# A minibinder against a Rhizobium DUF982 domain-containing protein

Target sequence, possibly a single domain of the protein: MSIEARKFSQIFWSAPVNVRAGNGFSEPIFGPVAAVEYLKHRWPTTNSPQYLSALRICAAAVERKESPDFASDAFIAASIEAAMLA

Starting binder: RPMLRLPARIVRRWRRRLIRYLILQGLAPPSALDGMEEEGEEEEPGSAMAPADRIAAMGTNLRIAQTAYRQVYAAQ

Folding the sequences together gives this model.
């Protein structure tokens, strides 16, 4: 019986996912909030299976309904699918 | 500029995570992780997905990483 310090509200991945759109600079994405914003506004497609999966899973992690690690993996998978992983 | 390192690291990491999850679900023996080292403690997951669905998603992720590794290697 121990009290855990689980009162932190911020969600960050232990390591950022680096992405690059076209010939741009590599951008570090530090958590599911940033990932959702990036998927919604800067992704090259909106109809691929891994894009849709990543959007759903990362949005769920923002609401703390999914593991942050699983959301990171989903975002990486979408980045590989779209050739955006830097 | 070899892209082989990034996909290979992801394949190794995702294989390890899948095997670890299978062990937790009682679907693989602990020896399946022989020779593997993990840093940090395992976080308690937010349980929004049934185990079978999570295993399927992790398998799909691994296949995607393996395909990317093959494509980069073939382009060399």
């Amino acid at each position: 019986m121990s009290i855990e310090a689980r009162k932190f509200s911020q969600i960050f991945w232990s390591a950022p996912v680096n992405v690059r759109a076209g010939n741009g600079f590599s951008e570090p994405i530090f958590g599911p909030v940033a990932a959702v914003e990036y998927l919604k506004h800067r992704w090259p497609t909106t109809n691929s299976p891994q894009y849709l999966s990543a959007l759903r899973i990362c949005a769920a992690a923002v609401e703390r309904k999914e593991s942050p690690d699983f959301a990171s993996d989903a975002f990486i998978a979408a980045s590989i699918e779209a050739a955006m992983l830097a | 500029r070899p892209m082989l390192r990034l996909p290979a690291r992801i394949v190794r990491r995702w294989r390890r995570r899948l095997i670890r999850y299978l062990i937790l679900q009682g679907l693989a023996p602990p020896s399946a992780l022989d020779g593997m080292e993990e840093e940090g403690e395992e976080e308690e997951p937010g349980s929004a997905m049934a185990p079978a669905d999570r295993i399927a998603a992790m398998g799909t992720n691994l296949r995607i990483a393996q395909t990317a590794y093959r494509q980069v290697y073939a382009a060399q």

The site on this DUF982 protein is mostly helical. The target offers nonpolar surface at Phe70, Ile76, Ala77, Ile80 and Leu85, along with the acidic residues Glu66, Asp69 and Asp73. The binder meets it with two helices and the long loop between them.

All structures here are computed, and every verdict on binding comes from calculation rather than experiment. Each candidate makes one substitution in the running best, which is initially the starting binder.

## Helix 1 at target Asp73 and Ile76

The first candidate is p.Trp14Met. In binder helix 1, Trp14 hydrogen-bonds to target Asp73 and rests against Asp73, Ile76 and Ala77. The prediction makes p.Trp14Met a winner for binding by a large margin, and it becomes the running best.

Met14 still lies against Asp73 and Ile76 but gives up the hydrogen bond and Ala77. Nearby, binder Ile10 reaches target Ile76, binder Arg13 forms a salt bridge with Asp73, and binder Leu6 moves from target Leu85 to Ile80. A slim, flexible side chain probably lets the helix settle in a way the rigid indole prevents.

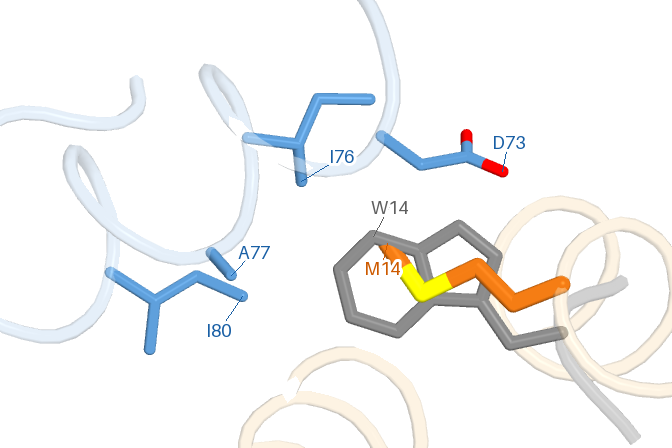
Close-up of p.Trp14Met, with the old side chain gray, the new one orange, and target Asp73, Ile76, Ala77 and Ile80 blue. Throughout, dashed lines are the polar contacts of just the one model drawn; the text follows the consensus of the predictions, so the two can differ.

## Helix 2 at target Phe70

The substitution p.Arg54Leu replaces a helix 2 arginine that forms a salt bridge with target Glu66 and leans on target Phe70. Placed in the running best, it seems strongly unfavorable to predicted binding and is dropped. The modelled complex has no reliable arrangement, so new contacts cannot be assigned. Leucine offers nonpolar surface but lacks arginine's charge and reach, either of which may be needed here.

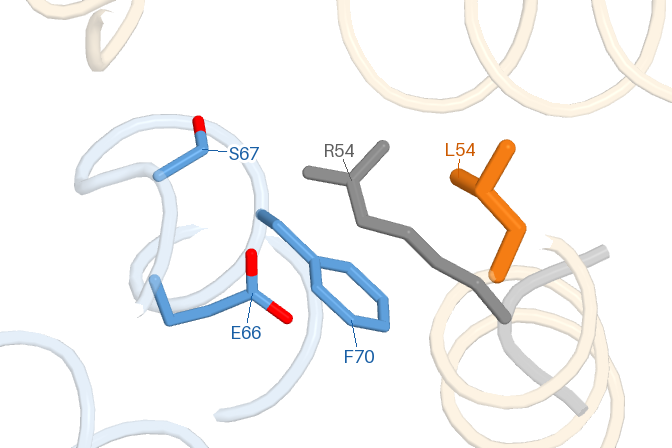
The p.Arg54Leu variant laid onto the earlier design's pose, with target Glu66, Ser67 and Phe70.

One turn along, p.Ala57Phe enlarges a binder residue that also touches target Phe70. Against the target, this form is predicted to perform worse than the running best, so Ala57 stays. Phe57 keeps the Phe70 contact and reaches target Ser53 and Arg56, while binder Asn61 loses its hydrogen bond to target Gln50. The ring may be too bulky for helix 2 to sit comfortably, even though it touches more of the target.

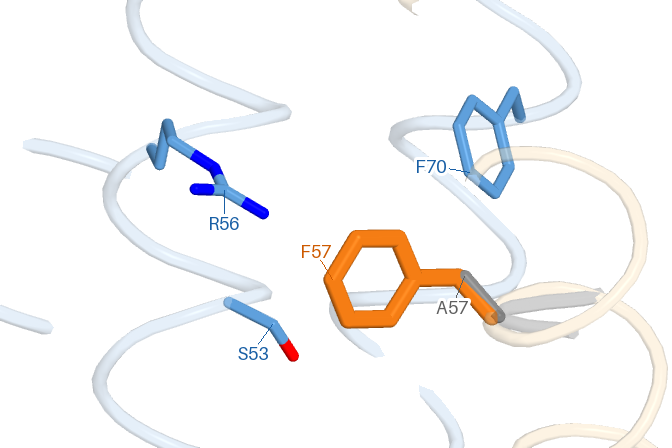
Close-up of p.Ala57Phe with target Ser53, Arg56 and Phe70.

## The loop and the contacts around target Glu66

In the binder's loop, p.Ser47Asp replaces a serine that hydrogen-bonds to target Glu66. The result is parity in predicted affinity, and the running best is unchanged. Asp47 makes a backbone-to-backbone hydrogen bond with target Lys65, which binder Ala48 now touches too. These contacts may offset the lost bond to Glu66.

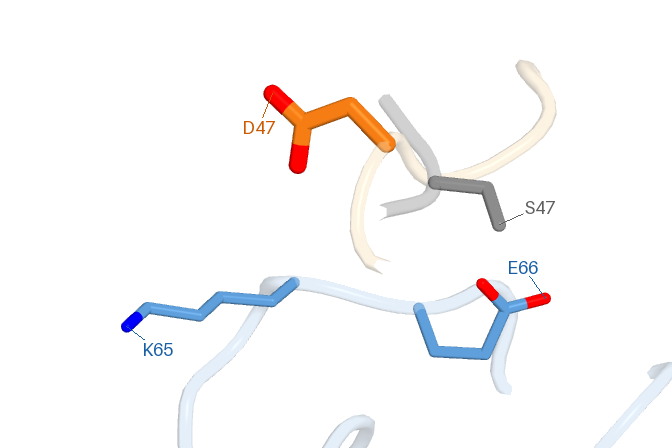
Close-up of p.Ser47Asp with target Lys65 and Glu66.

With p.Ser47Glu, a longer acid replaces the same partner of target Glu66. This one can be called neutral for predicted binding and is not kept. Glu47 only grazes target Lys65 and Glu66, but the backbone of binder Gly46 bonds to Glu66, and binder Ala48 meets Lys65. The loop appears able to trade one contact for another.

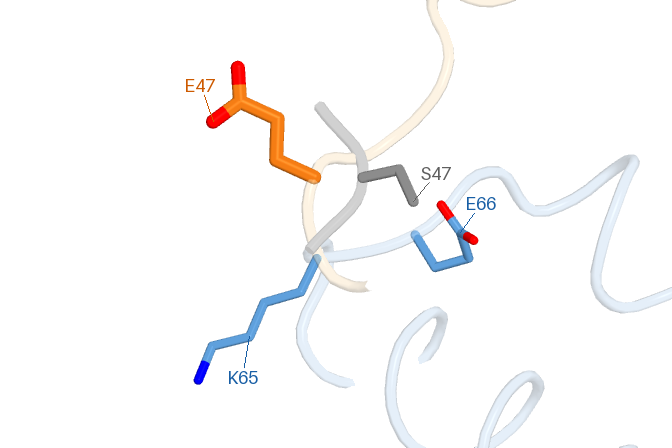
Close-up of p.Ser47Glu with target Lys65 and Glu66.

Earlier in the loop, p.Glu41His removes an acid that has no lasting contact with the target. It seems inconsequential for modelled binding, and Glu41 stays. His41 finds no steady partner either, which probably accounts for the tie. Binder Pro45 comes against target Glu66, and the bond from binder Asn61 to target Gln50 disappears, suggesting that this loss alone does not explain the p.Ala57Phe result.

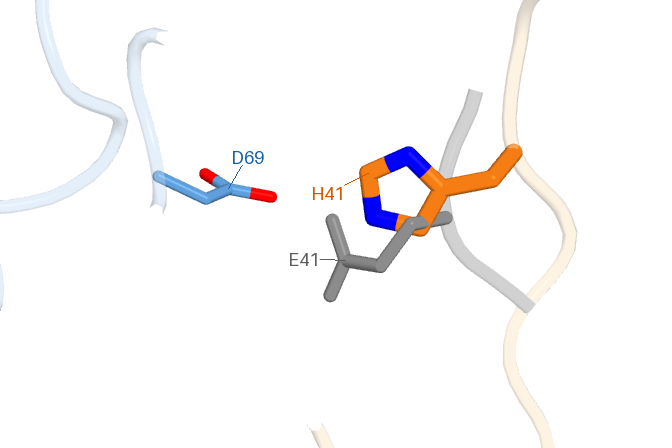
Close-up of p.Glu41His with target Asp69.

Back on helix 2, p.Arg54Ser puts a small polar residue in place of the arginine that engages target Glu66 and Phe70. This form is computed to perform far worse than the running best and is discarded. Again the binder cannot be placed on the target with confidence. Since neither leucine nor serine serves, the position likely depends on arginine's combination of a long stem for packing and a positive tip for the salt bridge.

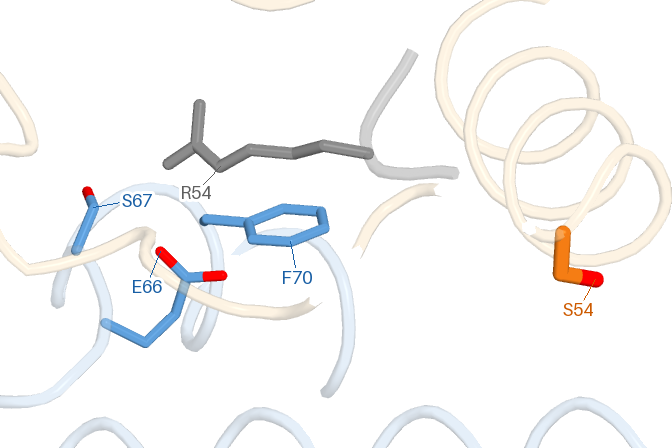
The p.Arg54Ser variant laid onto the earlier design's pose, with target Glu66, Ser67 and Phe70.

The candidate p.Ser47Asn swaps the loop serine, bonded to target Glu66, for an uncharged amide. Predicted affinity is level, so Ser47 remains. Like Asp47, Asn47 bonds through its backbone to the backbone of target Lys65. With aspartate, glutamate and asparagine all tolerated, the serine's own hydrogen bond looks replaceable.

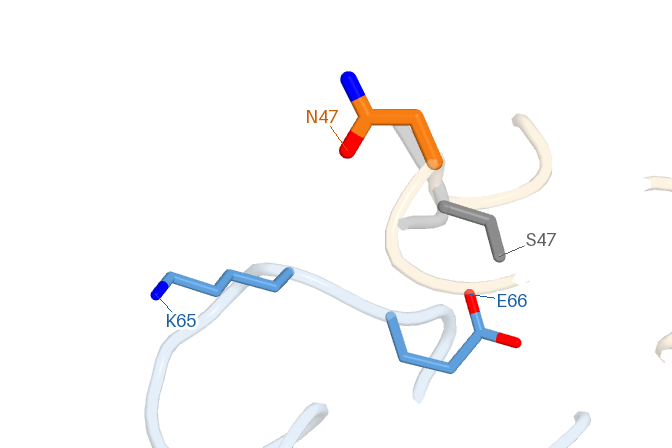
Close-up of p.Ser47Asn with target Lys65 and Glu66.

## Helix 2 at target Ala77 and Ile80

The substitution p.Ile64Met changes a branched binder side chain that nestles against target Gln50, Ala77 and Ile80. It rates as neutral for predicted binding and is not carried forward. Met64 keeps Gln50 and Ala77 and exchanges Ile80 for target Glu81. Binder Pro45 meets target Ser67, and binder Asn61 loses its bond to Gln50. A nonpolar side chain of similar size apparently does much the same job.

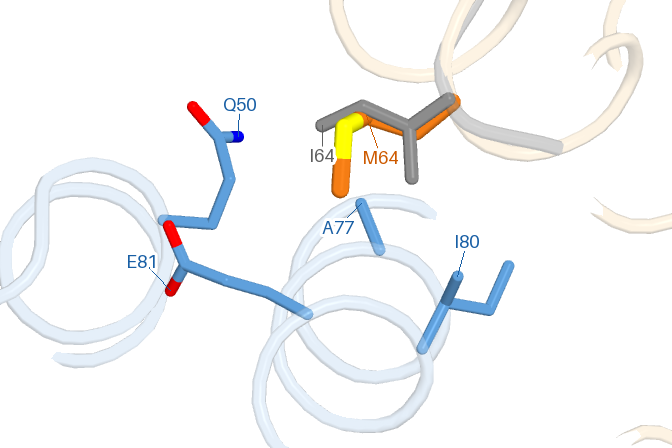
Close-up of p.Ile64Met with target Gln50, Ala77, Ile80 and Glu81.

## Helix 1 at target Asp69 and Asp73

In helix 1, p.Arg17His replaces an arginine that lies along target Asp69 and forms salt bridges with both Asp69 and Asp73. In the running best, the change seems to make little difference to computed binding, and Arg17 stays. His17 still touches Asp69 and hydrogen-bonds to Asp73, while binder Pro45 picks up target Ser67. A polar partner for the acids may be enough, even without salt bridges.

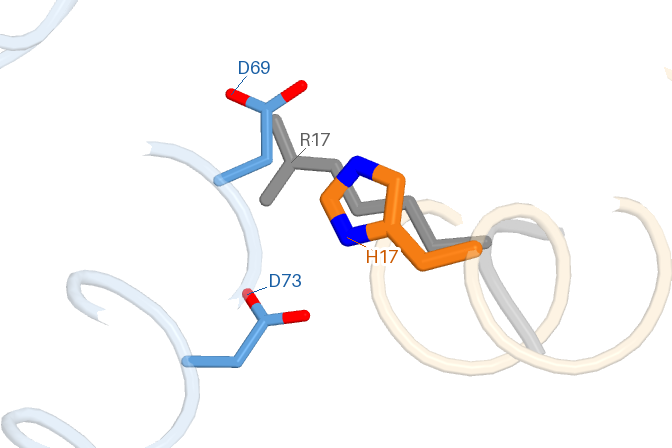
Close-up of p.Arg17His with target Asp69 and Asp73.

At the same position, p.Arg17Met exchanges the arginine bridging target Asp69 and Asp73 for a nonpolar chain. This form is predicted to bind far worse than the running best and is dropped.

Met17 merely rests on Asp73. Binder Arg13 and Arg16 form salt bridges with Asp69, and Arg13 also bonds to its backbone. However, binder Met14 loses target Asp73 and Ile76, and binder Leu6 loses Ile80. Unlike arginine or histidine, methionine cannot donate a side-chain hydrogen bond to the acids, so the helix plausibly shifts to supply other partners at the expense of its packing.

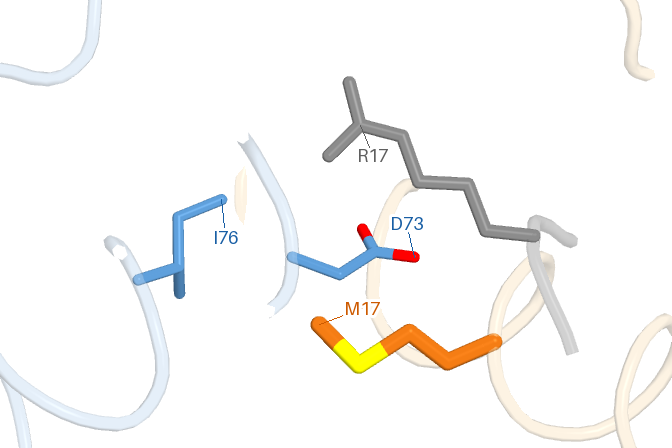
Close-up of p.Arg17Met, with the old binder laid onto the new pose beside target Asp73 and Ile76.

## The rim of the interface and beyond

The candidate p.Gly40Glu adds a charged side chain at a binder loop position with no persistent target contact. It gives parity in predicted affinity, and Gly40 is retained. Glu40 also stays free of the target, so the interface probably feels little of the added charge or reduced flexibility.

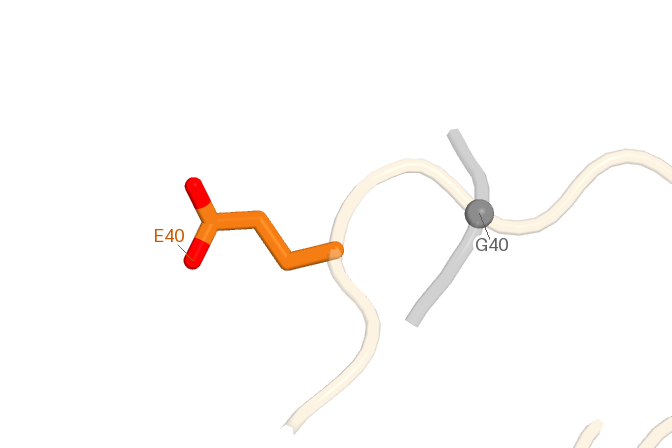
Close-up of p.Gly40Glu, with the old binder laid onto the new pose.

On helix 2, p.Ala65Met lengthens a residue that just brushes target Ile80. The prediction is neutral for binding, leaving the running best as it is. Met65 only skims target Ile76 and Ile80. Binder Pro45 gains target Ser67, while binder Leu6 loses Ile80. The extra length seems to add no firm packing.

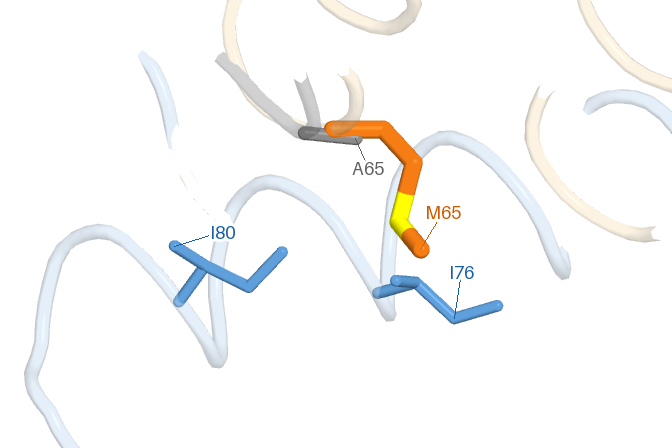
Close-up of p.Ala65Met with target Ile76 and Ile80.

Near the start of helix 1, p.Pro7Leu replaces a proline that has no stable contact with the target. It appears favorable to predicted binding and joins p.Trp14Met in the running best.

Leu7 makes only light contact with target Ile80 and Leu85. Binder Met3 now reaches target Ala86, and binder Leu6 returns from Ile80 to Leu85. Proline lacks the backbone NH used in helical hydrogen bonds, so the benefit may owe more to a better-formed helix than to leucine's own packing.

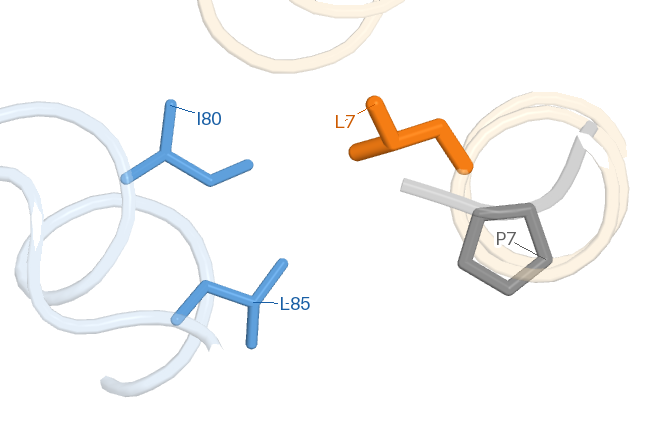
Close-up of p.Pro7Leu with target Ile80 and Leu85.

The substitution p.Thr60Gln alters a helix 2 residue in glancing contact with target Gln50. This form is modelled on a par with the running best and is not adopted. Gln60 touches Gln50 just as lightly, suggesting that the longer side chain finds nothing more to hold.

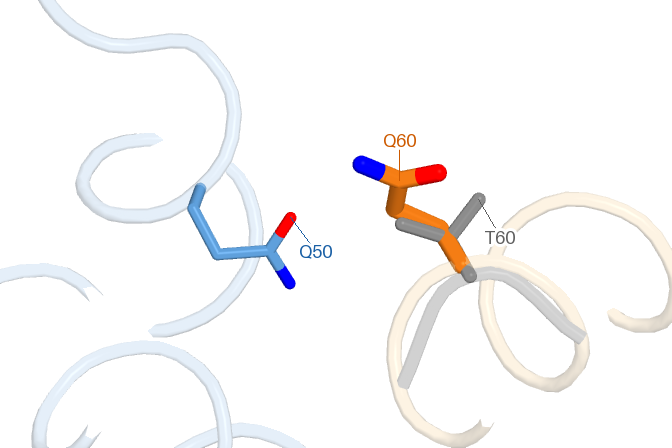
Close-up of p.Thr60Gln with target Gln50.

Next door, p.Gly59Ala adds a methyl group at a binder position with no regular target partner. Predicted affinity is about the same, and Gly59 stays. Ala59 does not engage the target either. Alanine generally favors helices more than glycine does, but no such benefit shows here.

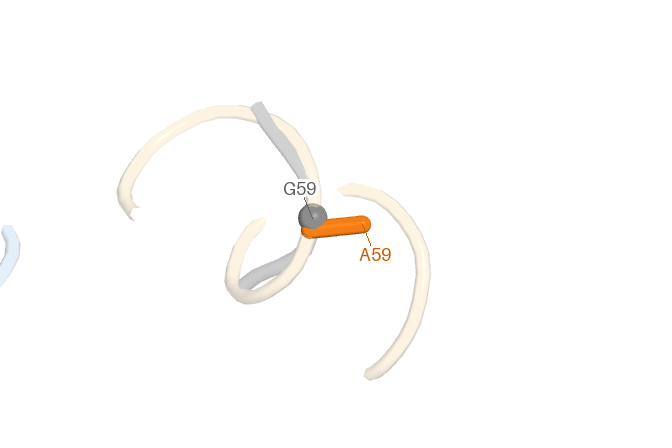
Close-up of p.Gly59Ala in the binder.

In the loop, p.Met36Leu exchanges one nonpolar residue for another where the binder makes no sustained target contact. It counts as neutral for predicted binding and is not kept. Leu36 likewise remains outside the interface, the likely reason for the tie.

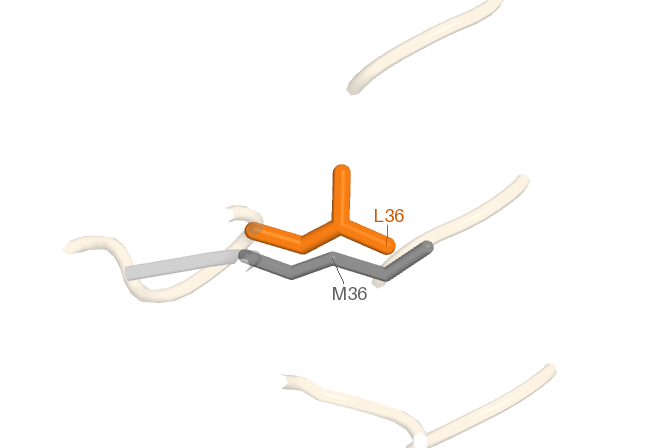
Close-up of p.Met36Leu in the binder.

## The whole interface

The best design overall is p.Pro7Leu + p.Trp14Met. It is predicted to bind far better than the starting binder, and its interface is modelled with confidence.

Its sequence: RPMLRLLARIVRRMRRRLIRYLILQGLAPPSALDGMEEEGEEEEPGSAMAPADRIAAMGTNLRIAQTAYRQVYAAQ

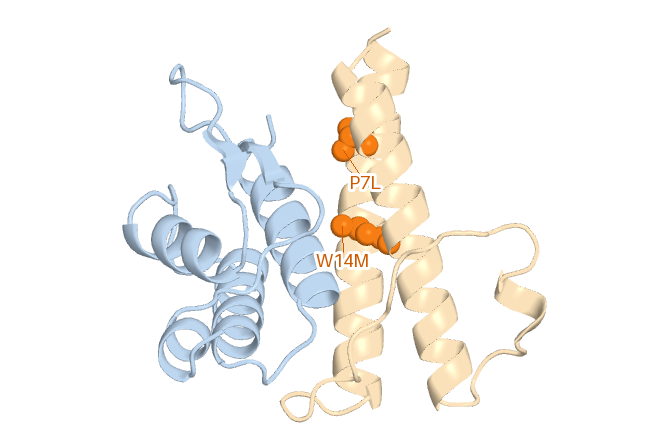
The whole final complex, with the target pale blue, the binder pale orange, and the side chains from p.Pro7Leu + p.Trp14Met as orange spheres.

The predictions favor a binder that pairs with the target's acids while covering the neighboring nonpolar surface. On helix 2, they favor a long, positive side chain at position 54, where arginine engages both target Glu66 and Phe70. Binder Ala57, Met58 and the loop's Met49 also gather around Phe70, with small alanine preferred to phenylalanine at 57. Binder Asn61, Ile64 and Ala68 cover target Ala77 and Ile80, and either isoleucine or methionine suits position 64.

On helix 1, the predictions favor a hydrogen-bond donor, arginine or histidine, at position 17 facing target Asp69 and Asp73. They prefer flexible methionine to tryptophan at 14, accompanied by binder Ile10 on target Ile76 and binder Arg13 on Asp73. They also prefer leucine to proline at 7, with binder Met3 and Leu6 reaching the target's C-terminal end.

The changes to avoid, by these predictions, are leucine or serine at binder position 54, methionine at 17, and large aromatic rings at 14 or 57. The substitutions tried at binder positions 36, 40, 41, 47, 59, 60 and 65 leave expected binding about the same.